# Reshaping an antibody interface with phosphoenolpyruvate–glycerone phosphotransferase

The starting design is an antibody Fv that sits across helices and a connecting loop of phosphoenolpyruvate–glycerone phosphotransferase from Salinicoccus. Every structure and effect on binding described here comes from a computational prediction, not a measurement.

Target sequence: MADILIISHSSKIAEGTKALVEQMAKDVTIHASGGVDGEIGTNIDQISEMLGSTGDDTICFYDIGSSLMNLEMAVEMYDGPHSVHISKAPLVEGSFLAGVESSVGTGTEDILEKLDEMKK

Starting design: VH: QVQLQQSGAELMKPGASVKISCKATGYDLAWFPLEWVKQRPGHGLEWIGEIFAVLDVINYNEKFKGKATFTADTSSNTAYMQLSSLTSEDSAVYYCARREIGDKPTLGYWGQGTSVTVSS VL: DIKMTQSPSSMYASLGERVTITCKASQDIEDVLSWFQQKPGKSPKTLIYRASDLDDGVPSRFSGSGSGQDYSLTISSLEYEDMGIYYCLQNYRTPLTFGSGTKLEIK

The predicted pose of the binder on its target:
Amino acid sequence: MADILIISHSSKIAEGTKALVEQMAKDVTIHASGGVDGEIGTNIDQISEMLGSTGDDTICFYDIGSSLMNLEMAVEMYDGPHSVHISKAPLVEGSFLAGVESSVGTGTEDILEKLDEMKK
Amino acid sequence: QVQLQQSGAELMKPGASVKISCKATGYDLAWFPLEWVKQRPGHGLEWIGEIFAVLDVINYNEKFKGKATFTADTSSNTAYMQLSSLTSEDSAVYYCARREIGDKPTLGYWGQGTSVTVSS
Amino acid sequence: DIKMTQSPSSMYASLGERVTITCKASQDIEDVLSWFQQKPGKSPKTLIYRASDLDDGVPSRFSGSGSGQDYSLTISSLEYEDMGIYYCLQNYRTPLTFGSGTKLEIK
């Protein structure tokens, strides 16, 4: 069951997206990271911590392209036992689809294929 | 409470098209993937594809690409499958089924089936 | 595509008998397997999901087991109402694929 990591420059967007996905995707582990000291931004240390605590393969989502840089760096530094994937699907719609699919046991590679079709 | 009501039996000529409806009551059809399944005597059950209307996501079994087309009308809470260029191989019972999400990942609710007969 | 090999294709059993039906997947499907019962003229009904979890309202004489590629449905003591066709389904990877079915008839 793939884990989901939601990255936004806004803590409210990250937490709100997590809350939305949790309504439909029971038992899926969803991590949300957003904001720096109450301001807009991303926190690579927080992202790295969340990746280090994942229990399965992880699919990551981001909103604004500049949050991708910190996410990519955190993924490059990741040396854990699971695969980590960054999706280009829209943050809300993509993480929702991934959450629903993960909750029913869909394999990670199949989820990623579905997400790739969505980004258009 | 949750019900899927399909349209009635169809007797069709080769080369024609048919549109099967699946009306949902007791829930909002848009928020759950809807599966379409074909059953011919001696051939068991075949998955045709699925539609997840809230996300506008449609997945077809490659075998049925060009044969089947899915749509949904969320205002009437009704999904549709159109079968084109009918042949005798399309004579079957067709089901819609709701894919459950969360803690019971199965096809939990099925329509009653729609018989399509294509005359020779 | 993941092929589901279901066995037997048909069987004839007595009331009270223990019945076992098997499905083998062509690859590991991580327990993402359901069992369905279809009675004549009716749509399929879920019995088991996630390989071993009993659906609501399904009699406790039904059980599922297995992992990886090999899965089984067991009826501990066959009852008359259990006559019908049984299918497995994998929902691990698109396209979703069913076993070919097992027709269960009672002596």

Numbering is sequential along each chain. Antibody residues are labelled heavy or light, and the rest belong to the target.

Heavy W31, F52 and L55 cover a hydrophobic patch formed by target F96, L97 and V100. Nearby, heavy R99 pairs with target E101 and heavy E50 with target K114, though each also lies near a like charge. The light chain follows target S103 to G107 and reaches the acidic target residues E109, D110 and E113.

## Step 1: light Y92K

Light Y92K is expected to reduce affinity relative to the start. The tyrosine rests against target G107, and their backbones share a hydrogen bond. Lysine only grazes this loop, and heavy I101 also loses contact with target V104. A flat ring probably suits the exposed glycine backbone better than a flexible, charged chain does.

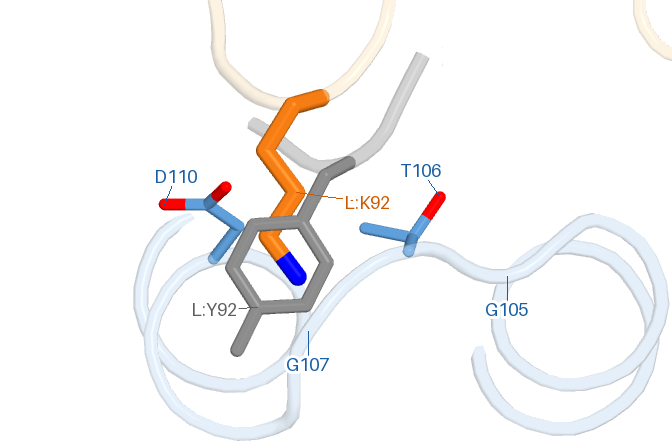
Light Y92K beside target G105, T106, G107 and D110, with the old side chain gray, the new one orange and target residues blue. Here and below, any dashes link polar atoms that lie close in one sampled model; the text goes by what most predictions agree on, which may be fewer bonds.

## Step 2: heavy L55R

Heavy L55R is strongly disfavored by the calculation. Leucine nestles against target E93, F96 and L97, whereas the arginine variant cannot be placed reliably. Despite the nearby glutamate, a charge seems costly on this largely hydrophobic surface.

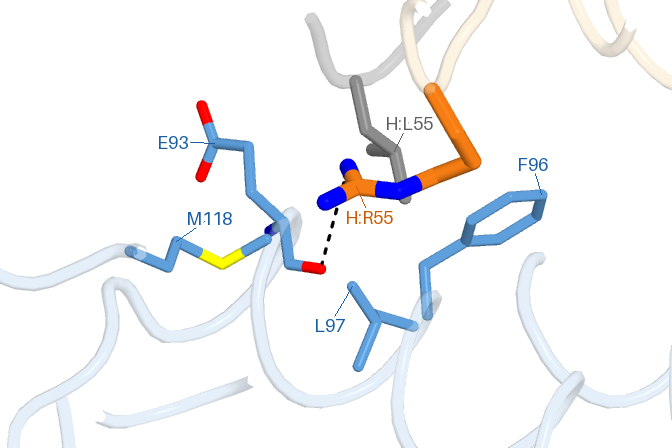
Heavy L55R with target E93, F96, L97 and M118.

## Step 3: light T94L

With light T94L, the design is far less likely to bind, by the model. Threonine hydrogen-bonds to target D110 through both backbone and side chain. The variant's position is uncertain, but replacing a hydroxyl with bulkier hydrocarbon plausibly deprives the aspartate of a partner.

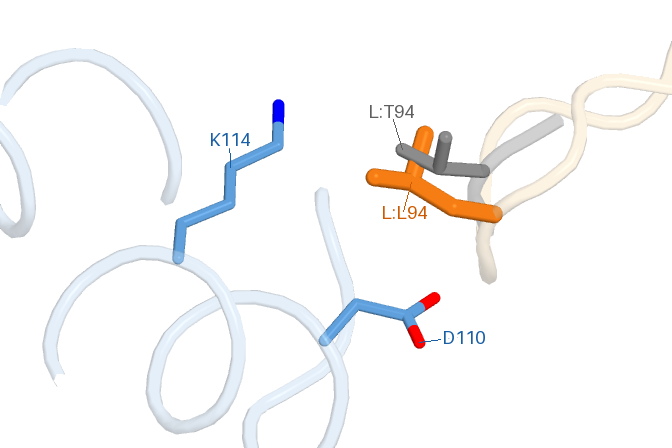
Light T94L with target D110 and K114.

## Step 4: heavy F52Y

Heavy F52Y is disfavored by the calculation, so the start remains the best design so far. Phenylalanine touches target F96, L97 and V100, while tyrosine keeps only the last two. The added hydroxyl may fit poorly in these nonpolar surroundings.

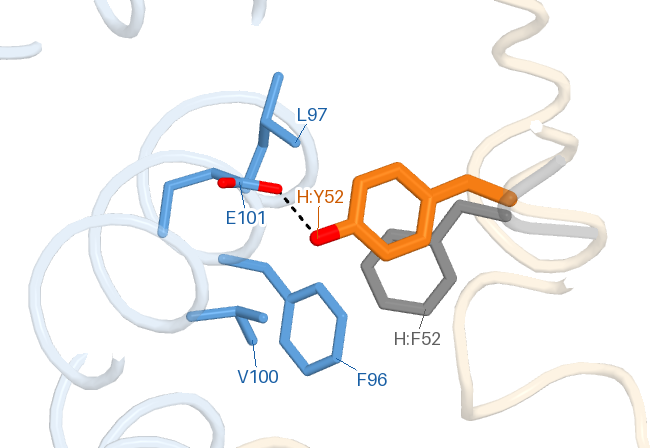
Heavy F52Y with target F96, L97, V100 and E101.

## Step 5: light N91H

Light N91H is expected to enhance affinity and is carried forward. Asparagine merely brushes target V104 and T106, but histidine hydrogen-bonds to the V104 backbone. Heavy R99 also gains a hydrogen bond to target T106. Histidine's slightly longer reach may be what lets it engage the backbone.

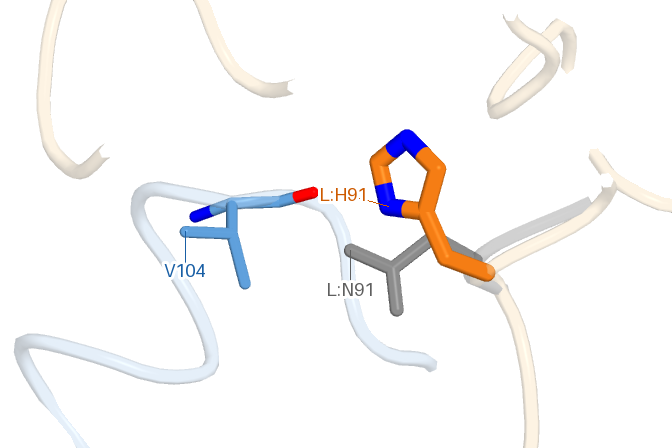
Light N91H with target V104.

## Step 6: heavy L55N

Heavy L55N is less likely to bind than the best design so far, by the model. Leucine's close contacts with target E93, F96 and L97 become marginal, and heavy R99 loses its salt bridge to target E101. Together with the arginine result, this suggests that the position needs a hydrophobic side chain.

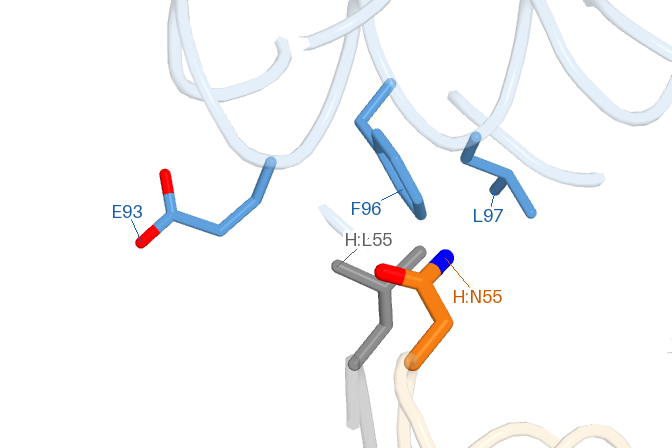
Heavy L55N with target E93, F96 and L97.

## Step 7: heavy P105E and light Y92I

Heavy P105E and light Y92I together are expected to reduce affinity sharply. The proline lies against target V104 and the tyrosine against target G107, and without them no dependable arrangement emerges. A charge beside valine or the missing ring could be responsible, but the paired substitutions leave this open.

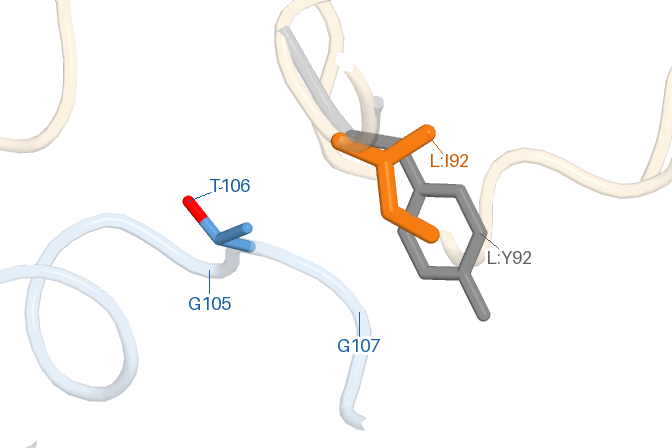
Light Y92I, overlaid on the earlier design's pose, with target G105, T106 and G107.

## Step 8: light V32I and light Y92G

Combining light V32I with light Y92G makes binding much less likely, by the model. The original residues contact target G105 and G107 respectively, and the variant has no trustworthy placement. Neither substitution is isolated, although this is another disfavored design lacking the tyrosine.

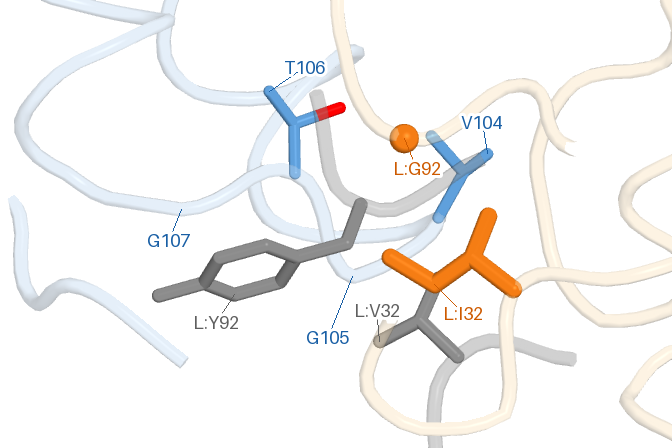
Light V32I and Y92G with target V104, G105, T106 and G107.

## Step 9: light R93K

Light R93K leaves expected affinity about the same and is not kept. Lysine still touches target D110 but lacks arginine's salt bridge to target E113. The bridge from heavy R99 to target E101 also disappears. Retaining a positive charge near the acidic patch may matter more than an exact pairing.

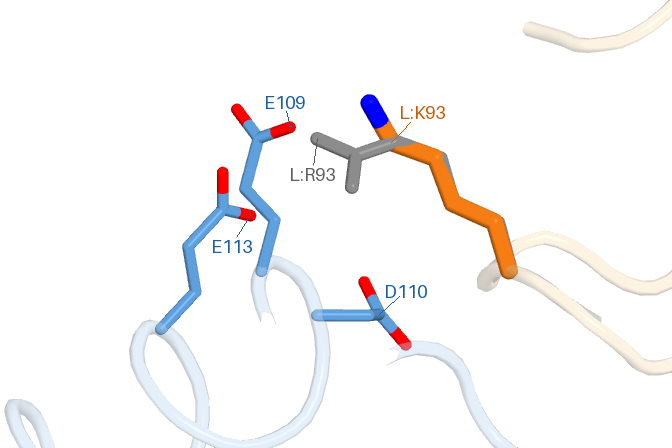
Light R93K with target E109, D110 and E113.

## Step 10: heavy W31L and heavy F52Y

The pair heavy W31L and F52Y is disfavored by the calculation. Tryptophan leans on target F96, whereas the smaller leucine only skims target M24. Tyrosine this time preserves contact with target F96, L97 and V100. Since heavy F52Y is also disfavored alone, the cost of losing tryptophan remains unclear.

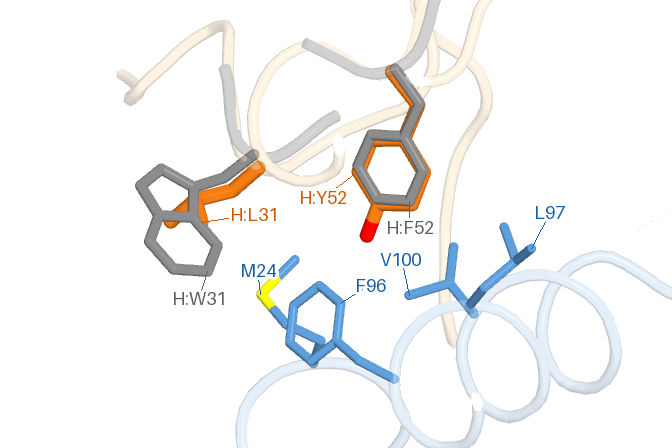
Heavy W31L and F52Y with target M24, F96, L97 and V100.

## Step 11: heavy P33K

Heavy P33K is favored by the calculation and joins light N91H in the best design so far. Proline touches target V100, while lysine extends to form a salt bridge with target E101, albeit near the positive target K114. Heavy R99 gives up its bonds to target E101 and T106 but also moves clear of K114. Lysine may simply be the better-placed partner for the glutamate.

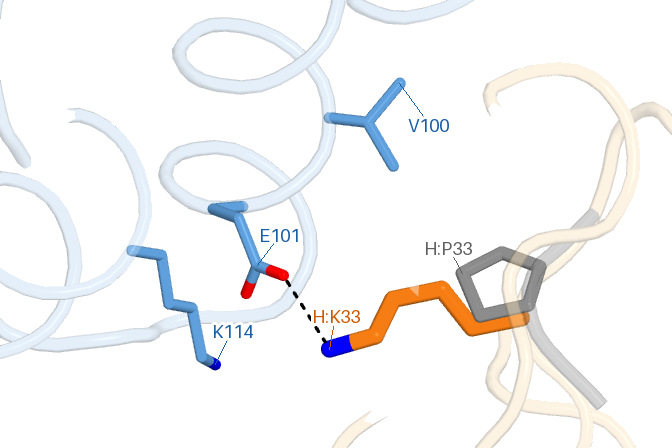
Heavy P33K with target V100, E101 and K114.

## Step 12: heavy F32W

Heavy F32W is neither favored nor disfavored by the calculation, so phenylalanine stays. Both rings rest against target M24, and the larger one appears to add nothing useful.

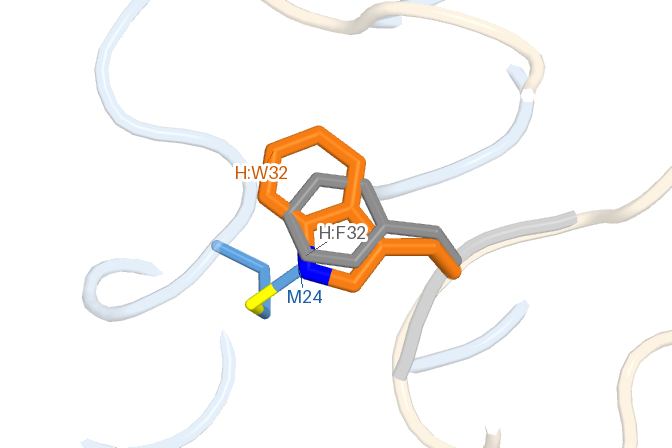
Heavy F32W with target M24.

## Step 13: light V32Q

With light V32Q, the design is about as likely to bind, by the model, and valine is retained. Glutamine maintains the contact with target G105, suggesting some tolerance for polarity here. Heavy R99 gains a hydrogen bond to the target V104 backbone without evident benefit.

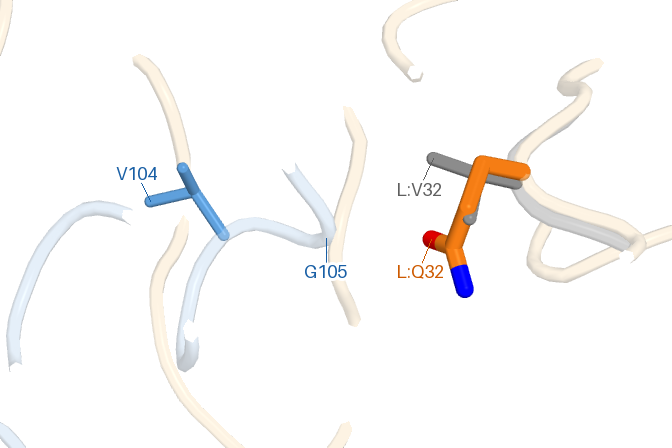
Light V32Q with target V104 and G105.

## Step 14: light R93L

Light R93L is expected to reduce affinity and is dropped. In the best design so far, arginine forms salt bridges with target D110 and E113. Leucine still touches D110 but cannot pair with either charge. Because lysine is tolerated, positive charge is probably the useful feature.

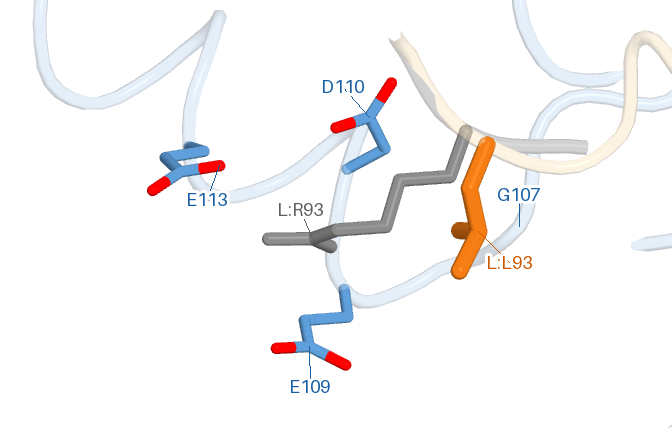
Light R93L with target G107, E109, D110 and E113.

## Step 15: heavy F52L and heavy I101P

Heavy F52L with heavy I101P is more likely to bind, by the model, and both are kept. Leucine makes only glancing contact with target F96 and L97, where phenylalanine sits snugly, but heavy V54 now meets F96. Proline exchanges isoleucine's contacts with target M24 and V104 for one with S103, whose backbone gains a hydrogen bond to that of heavy G102. Proline may stiffen the loop in a suitable shape, though neither substitution can be credited alone.

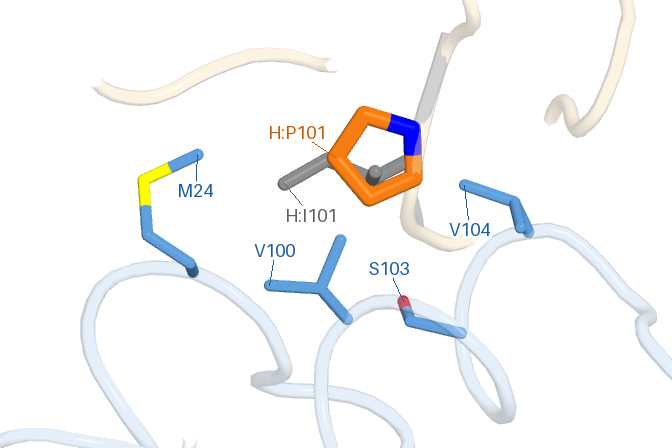
Heavy I101P with target M24, V100, S103 and V104.

## The final design and what the target wants

The best design overall carries light N91H and heavy P33K, F52L and I101P. By the model, it is far more likely to bind than the start, and its interface is predicted with confidence.

Final design: VH: QVQLQQSGAELMKPGASVKISCKATGYDLAWFKLEWVKQRPGHGLEWIGEILAVLDVINYNEKFKGKATFTADTSSNTAYMQLSSLTSEDSAVYYCARREPGDKPTLGYWGQGTSVTVSS VL: DIKMTQSPSSMYASLGERVTITCKASQDIEDVLSWFQQKPGKSPKTLIYRASDLDDGVPSRFSGSGSGQDYSLTISSLEYEDMGIYYCLQHYRTPLTFGSGTKLEIK

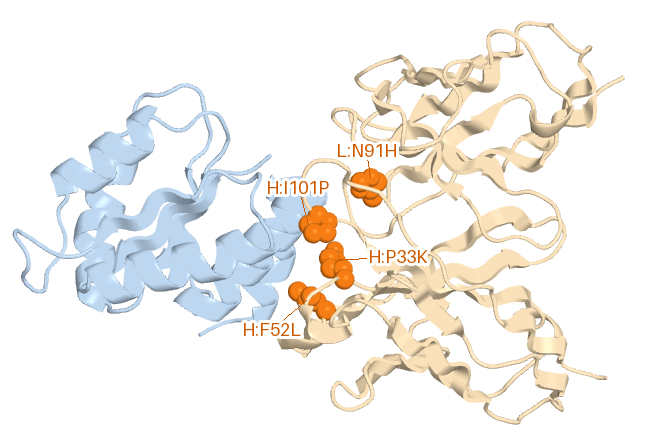
The whole final complex, with the target pale blue, the binder pale orange and side chains that differ from the start as orange spheres.

The predictions favor nonpolar cover over target F96 and L97, with leucine at heavy 55 accompanied by heavy W31, V54 and V57. Heavy 52 accommodates phenylalanine, or leucine alongside heavy P101. They also favor positive side chains facing the acids: lysine at heavy 33 for target E101, and arginine or lysine at light 93 near target D110 and E113.

Along target S103 to G107, the favored design hydrogen-bonds to the backbone through heavy G102, light H91 and light Y92, while light T94 offers its hydroxyl to target D110. The predictions argue against charged or polar residues at heavy 55, tyrosine at heavy 52, leucine at light 93 or 94, and giving up the tyrosine at light 92. Extra bulk at heavy 32 or light 32 brings no expected gain.